The target is the tail terminator from Leucobacter komagatae.

Target sequence: MSIRAQLGADLEAALPERKFRVVPHLGAVDRLAKPLVQLEQGTVSPSPGASGLRNVGVRVHVVTHLDGITEAAEDAVDALVLEVLDALESLRYLIVGTATKEVWGDTHLSYVIETDTLTRKVQP

Starting nanobody, numbered sequentially along the chain: QVQLVESGGGLVQVGGSLRLSCVVSGSTASIPAIGWYRQAPGKRREMVADIVGIDDINYAGSVKGRFTISRDNAKKTSYLQMNNVKPEDTGVYYCRLERRPEYWGQGTQVTVSS

All structures and effects on binding described here are computed predictions, not laboratory measurements.

## Candidate 1

Ala33→Pro alters the binder's CDR1 loop. The starting design has no reliable pose on the target, so the alanine's contacts are unknown. With this mutation, the binder is predicted to grip the target worse. Its pose stays uncertain, leaving no contacts to explain why.

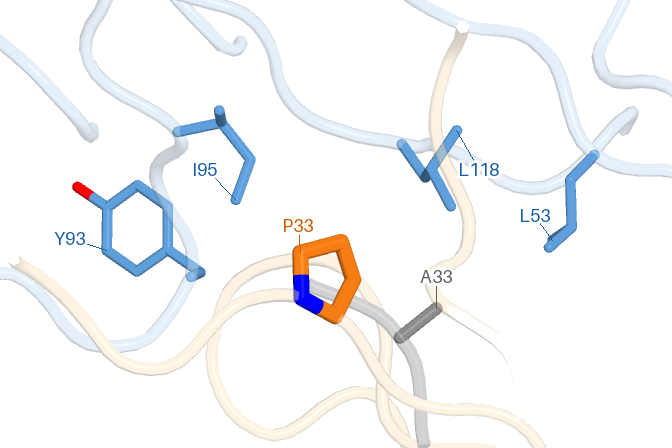
Ala33→Pro is shown with the old side chain gray, the new one orange, and target Leu53, Tyr93, Ile95 and Leu118 blue. In every panel, a dashed line is a polar contact in that particular model; a bond that most other predictions lack is treated as absent in the text.

## Candidate 2

Pro32→Leu in CDR1 comes with Gly53→Ser in CDR2, again with no known contacts beforehand. This variant is predicted to associate less readily than the baseline, which is still the starting design. It finds no convincing placement either.

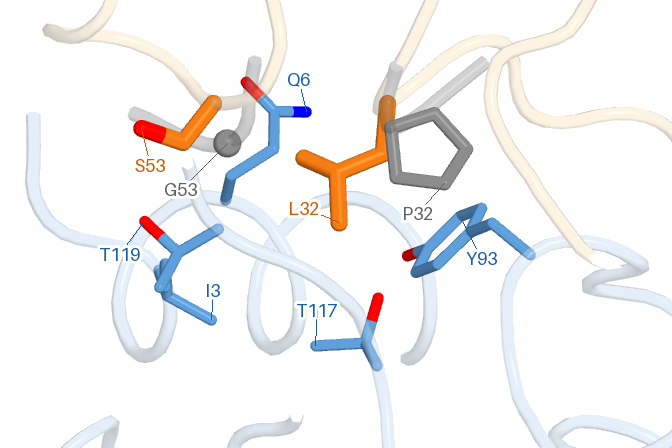
Pro32→Leu and Gly53→Ser appear near target Tyr93, Thr117 and Thr119, with the old binder overlaid on the new pose.

## Candidate 3

Gly53→Asn changes the same CDR2 glycine alone. It is expected to lower affinity, and the pose remains unresolved. Glycine allows backbone shapes that other residues resist, so the loop may need that freedom.

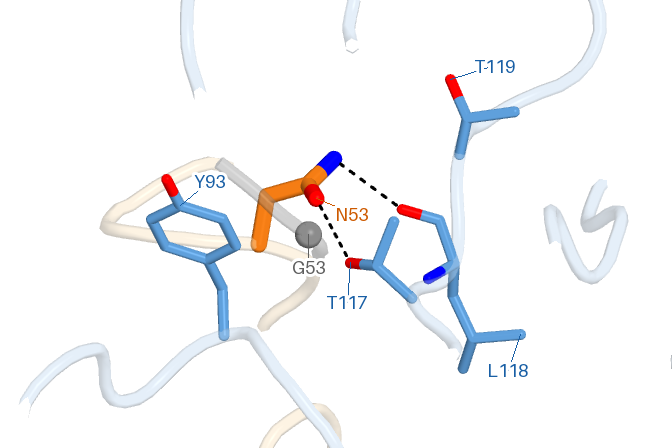
Gly53→Asn is shown with target Tyr93, Thr117, Leu118 and Thr119.

## Candidate 4

Glu98→Thr replaces an acidic CDR3 residue whose contacts are unknown. Following this mutation, the binder is predicted to bind more tightly, and it becomes the baseline.

A credible pose now emerges, with Thr98 resting against target Leu118. A short, uncharged side chain with a methyl group probably suits that greasy neighbor better than a carboxylate, which is costly to strip of water.

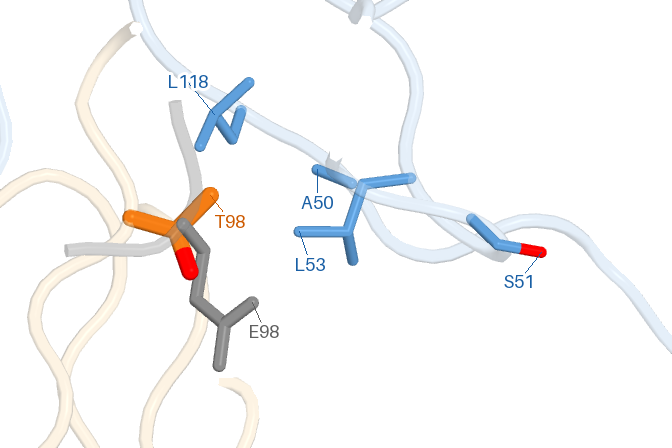
Glu98→Thr is shown with target Ala50, Ser51, Leu53 and Leu118.

## Candidate 5

Ile54→Lys and Asn58→Asp both fall in CDR2. The isoleucine lies against target Ile3, Gln6, Leu7 and Tyr93, while the asparagine grazes target Arg120. Per the model, binding moves upward, and both mutations are kept.

Lys54 retains target Gln6 and Tyr93 and forms a salt bridge with target Asp10, while Asp58 settles against Arg120. Each puts a charge beside its opposite, so either could be responsible.

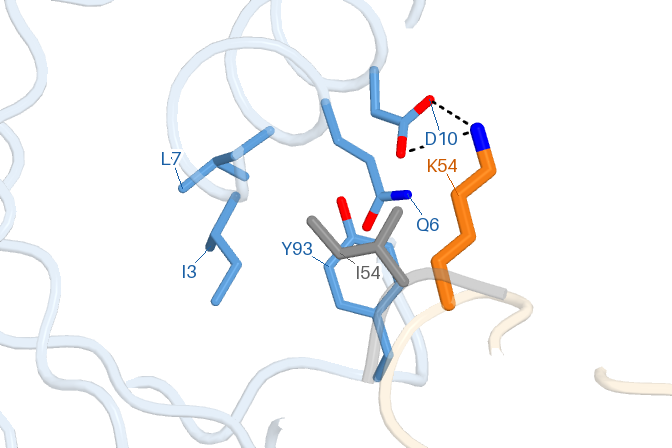
Ile54→Lys is shown with target Ile3, Gln6, Leu7, Asp10 and Tyr93.

## Candidate 6

Ile31→Met in CDR1 accompanies Arg99→Tyr in CDR3. Ile31 shares a backbone-to-backbone hydrogen bond with target Arg92, and Arg99 has no lasting contact. The prediction is that the binder may well bind more avidly, so both join the baseline.

Met31 keeps the hydrogen bond and also leans on Arg92. Binder Tyr99 and Arg100 now both meet target Ile95. Covering this hydrophobic side chain plausibly helps, though the methionine may contribute too.

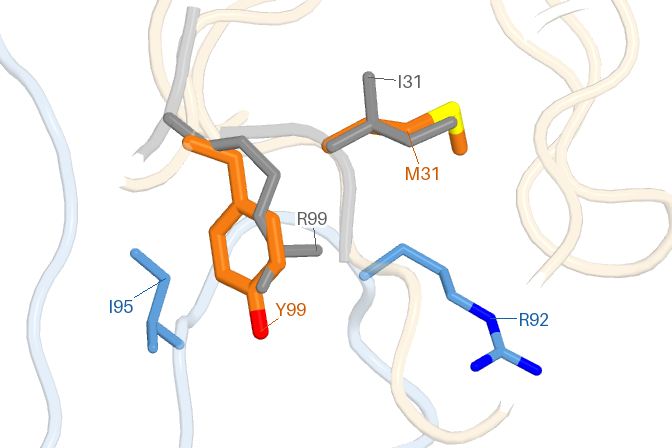
Ile31→Met and Arg99→Tyr appear with target Arg92 and Ile95.

## Candidate 7

This candidate combines Val52→Leu, Gly53→Leu and Arg100→Asn. Val52 nestles among target Leu53, Leu118, Thr119 and Arg120, and Gly53 skims target Tyr93, Thr117 and Leu118. Arg100 touches target Ile95 and forms a salt bridge with target Asp116.

With these mutations, the modelled grip is far worse, and no reliable pose remains. Two bulkier CDR2 residues may crowd a close fit, although losing the arginine could also matter.

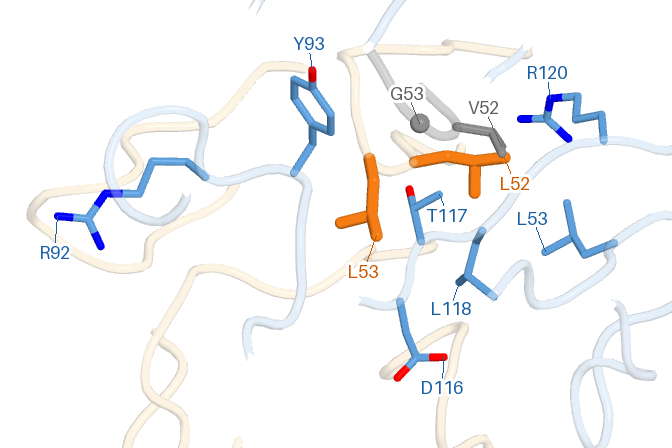
Val52→Leu and Gly53→Leu appear with target Leu53, Tyr93, Leu118 and Arg120.

## Candidate 8

Ser30→Ala removes a CDR1 hydroxyl that hydrogen-bonds to the backbone of target Leu94. Arg100→Ser shortens the side chain that reaches target Ile95 and Asp116. The variant is predicted to associate far less readily than the baseline.

It cannot be placed with confidence, perhaps because two loops lose a foothold at once.

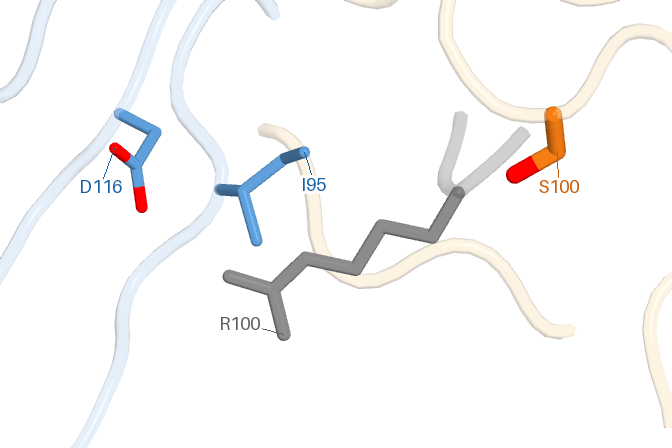
Arg100→Ser appears near target Ile95 and Asp116, with the variant overlaid on the baseline pose.

## Candidate 9

Ala29→Gln in CDR1 joins Asp56→Glu and Ile57→Tyr in CDR2. Ala29 brushes target Arg92, and Ile57 brushes target Arg120. Asp56 holds Arg120 through packing, a salt bridge and a backbone hydrogen bond.

The trio is expected to lower affinity sharply, and the pose becomes uncertain. Glutamate keeps the charge but may overshoot the arginine, and the two larger side chains could also interfere.

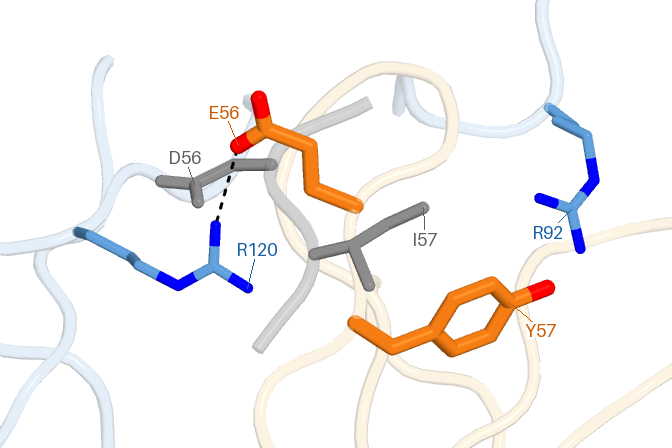
Asp56→Glu and Ile57→Tyr appear with target Arg92 and Arg120.

## Candidate 10

Gly53→Asp comes with Arg96→Ser and Glu102→Ile in CDR3. The glycine lies close to target Tyr93, Thr117 and Leu118. Arg96 hydrogen-bonds to the backbone of target Gly49, which Glu102 just reaches.

Following these mutations, the binder is predicted to bind far less tightly, with no dependable pose. Replacing Gly53 was already unfavorable alone, making it a suspect, but the three effects cannot be separated.

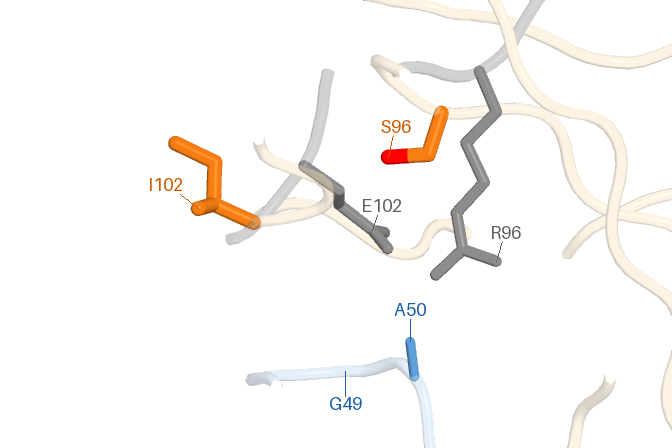
Arg96→Ser and Glu102→Ile appear with target Gly49 and Ala50.

## Candidate 11

Ser30→Asn changes the hydrogen-bond partner of target Leu94, and Asp55→Asn neutralizes a CDR2 residue that grazes target Gln6. Per the model, binding moves neither clearly up nor down, so the baseline stays.

Asn30 preserves the Leu94 bond and adds packing and a hydrogen bond with target Arg92, while binder Asn55 makes no stable contact. Binder Lys76 now sits near Arg92, where repulsion might offset the gains.

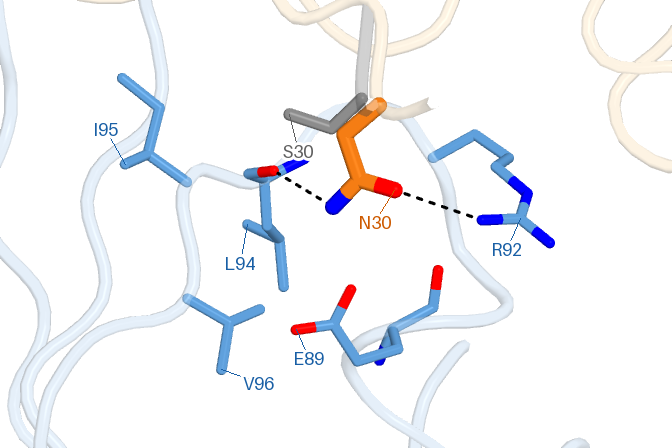
Ser30→Asn is shown with target Glu89, Arg92, Leu94, Ile95 and Val96.

## Candidate 12

Asp58→Gln alters a residue now only lightly touching target Arg120, and Arg96→Pro replaces the hydrogen-bond donor to target Gly49. With both, the model suggests the binder may well bind far less avidly.

Gln58 lies against Arg120, but Pro96 has no steady contact, and binder Arg100 loses target Ile95 and Asp116. Proline restricts the backbone and may distort CDR3 from its base.

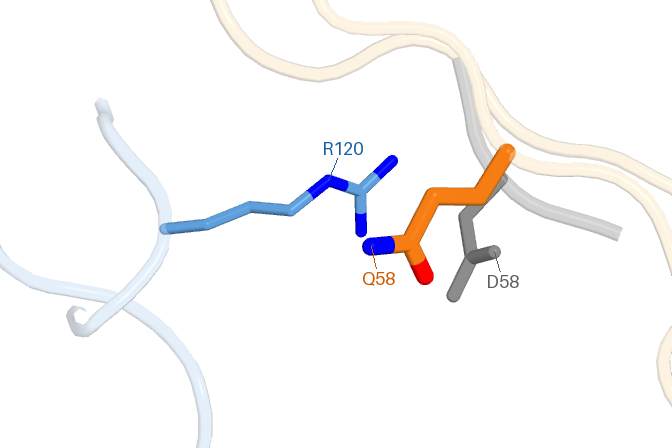
Asp58→Gln is shown with target Arg120.

## Candidate 13

Asp58→Gln returns beside target Arg120, now with Arg100→Phe at the contact with target Ile95 and Asp116. This binder is predicted to grip about the same, and neither mutation is kept.

Gln58 packs against Arg120 and hydrogen-bonds to it. Phe100 gives up the salt bridge but covers target Asn55, Ile95 and Leu118, suggesting that packing can stand in for charge. The result also points to proline as the previous candidate's likelier problem.

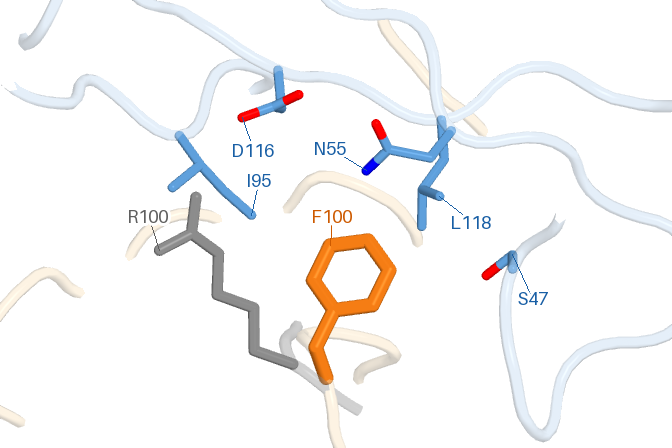
Arg100→Phe is shown with target Asn55, Ile95, Asp116 and Leu118.

## Candidate 14

Lys54→Val, Asp55→Gly and Pro101→Gly arrive together. Lys54 contacts target Gln6 and Tyr93 and pairs with target Asp10. Asp55 and Pro101 only skim target Gln6 and Pro48, respectively. The variant is predicted to associate more readily, and it becomes the baseline.

Val54 sits against target Ile3, Gln6 and Tyr93, while neither glycine makes a lasting contact. In the binder's framework, Arg71 gains target Tyr93, Asn73 gains target Leu91, and Lys76 approaches the like-charged target Arg92. The salt bridges to target Asp10 and Asp116 both vanish, so neither seems essential. A compact valine and more flexible loops may let the framework settle closer.

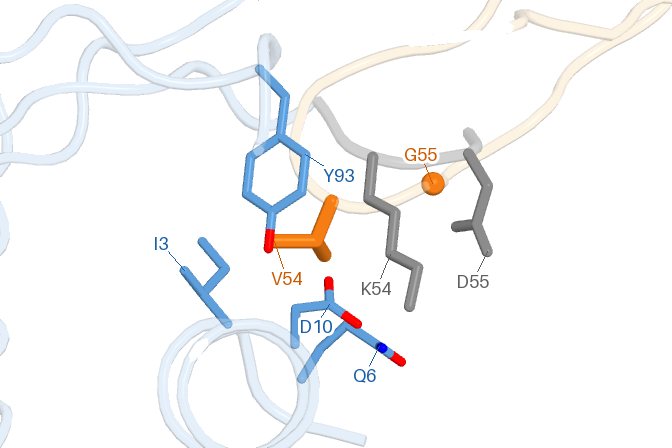
Lys54→Val and Asp55→Gly appear with target Ile3, Gln6, Asp10 and Tyr93.

## Candidate 15

Arg96→Tyr and Glu102→Thr face target Gly49 and Ala50, which the arginine now brushes and the glutamate presses against. The pair is expected to lower affinity.

Tyr96 makes no steady contact, and Thr102 only grazes Gly49. The binder probably loses purchase on this target loop, though Arg96 may also help shape CDR3.

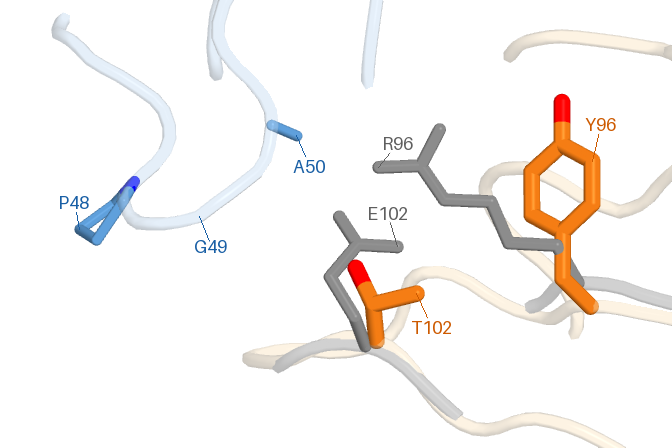
Arg96→Tyr and Glu102→Thr appear with target Pro48, Gly49 and Ala50.

## Candidate 16

Val52→Glu and Ile57→Gln make CDR2 more polar. The valine sits among target Leu53, Leu118, Thr119 and Arg120, while the isoleucine just reaches Arg120. Following these mutations, computed binding is far less tight.

No trustworthy pose survives. Burying a carboxylate beside two leucines is a likely cause, even with an arginine nearby.

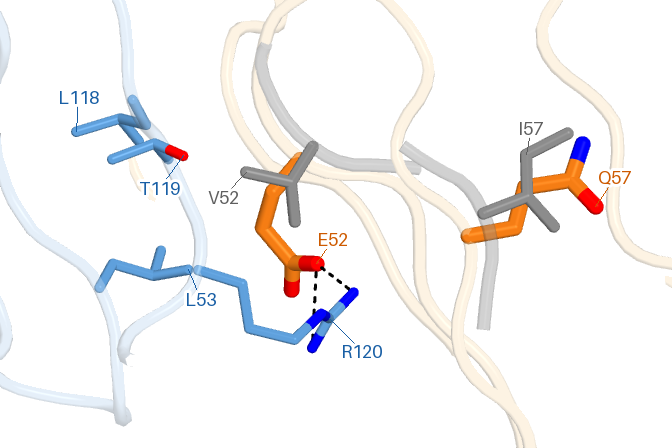
Val52→Glu and Ile57→Gln appear with target Leu53, Leu118, Thr119 and Arg120.

## Candidate 17

Met31→Glu changes the backbone partner of target Arg92, and Asp56→Tyr changes the salt-bridge partner of target Arg120. Per the model, binding moves steeply downward.

Glu31 keeps the backbone bond and adds a salt bridge to Arg92, but Tyr56 merely brushes target Met1, Ile3, Thr119 and Arg120. Binder Ser30, Arg71 and Asn73 each lose a contact too. The lost hold on Arg120 seems to outweigh the new charge pair.

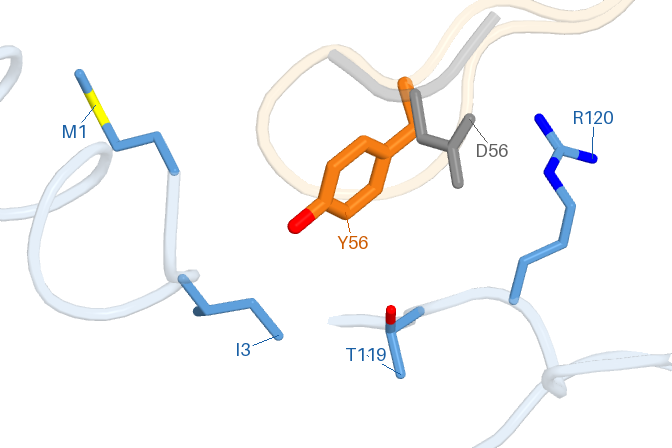
Asp56→Tyr is shown with target Met1, Ile3, Thr119 and Arg120.

## Candidate 18

Ser30→Leu is paired with Val54→Ile. The serine touches target Arg92 and bonds to the backbone of target Leu94, while the valine meets target Ile3, Gln6 and Tyr93. In the prediction, this binder may well bind less avidly.

Ile54 keeps the same partners. Leu30 rests on target Arg92 and Ile95 but cannot make the side-chain hydrogen bond, a plausible source of the decline. Binder Lys76 and Glu102 also lose their packing against target Arg92 and Ala50, respectively.

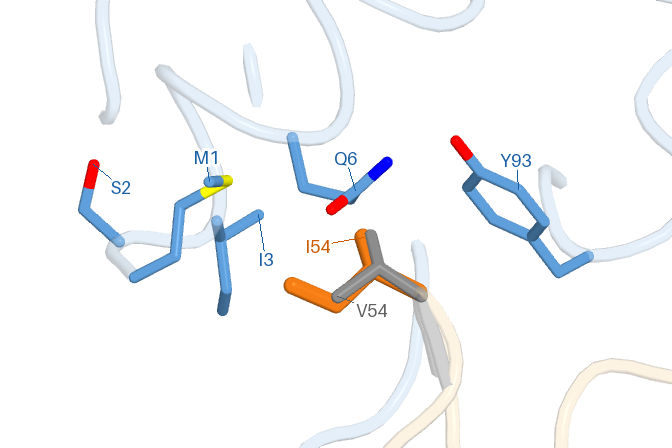
Val54→Ile is shown with target Ile3, Gln6 and Tyr93.

## Candidate 19

Ser30→Leu, Val52→Arg and Asp56→Asn alter the residues that engage the target's Leu94 backbone, Leu53–Leu118 patch and Arg120, respectively. With all three, the predicted grip is far worse.

The pose is unreliable, but chemistry offers possible reasons. Leucine lacks the hydroxyl, asparagine lacks the negative charge, and arginine brings bulk and positive charge to a greasy site beside target Arg120.

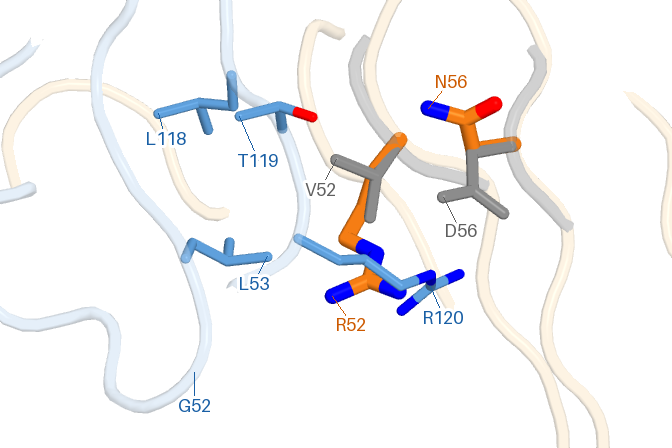
Val52→Arg and Asp56→Asn appear near target Leu53, Leu118 and Arg120, with the variant overlaid on the baseline pose.

## What the target wants

The best design is candidate 14, which carries Ile31→Met, Ile54→Val, Asp55→Gly, Asn58→Asp, Glu98→Thr, Arg99→Tyr and Pro101→Gly relative to the start. Its predicted binding is far better than the starting design's, with moderate confidence in the interface.

Final sequence: QVQLVESGGGLVQVGGSLRLSCVVSGSTASMPAIGWYRQAPGKRREMVADIVGVGDIDYAGSVKGRFTISRDNAKKTSYLQMNNVKPEDTGVYYCRLTYRGEYWGQGTQVTVSS

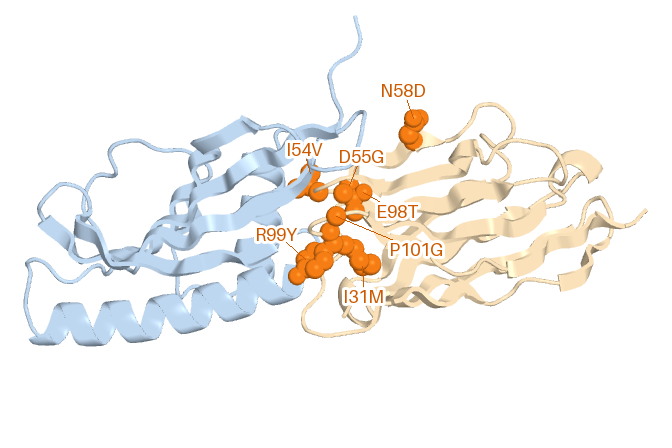
The final complex shows the target in pale blue and the binder in pale orange, with side chains that differ from the start as orange spheres.

The predictions favor a binder that covers the target's hydrophobic Leu53, Ile95 and Leu118. Compact, uncharged Val52 and Thr98 do this alongside Pro32, and Thr98 is the only gain traced to a single mutation. Larger side chains suit the Ile95 edge: tyrosine at binder position 99, and arginine or phenylalanine at 100. Binder Val54 covers target Ile3, Gln6 and Tyr93.

Polar anchors surround that patch. Binder Asp50 and Asp56 form salt bridges with target Arg120, and the Met31 backbone bonds to target Arg92. Binder position 30 appears to need a small hydrogen-bonding side chain, serine or asparagine, for the backbone of target Leu94. Binder Arg71, Asn73 and Glu102 extend the contact.

The predictions argue against charge or bulk at binder position 52, glutamate at 98, and replacing Gly53, Asp56 or Arg96. Most of those warnings come from combined mutations, so they are less certain for any one residue.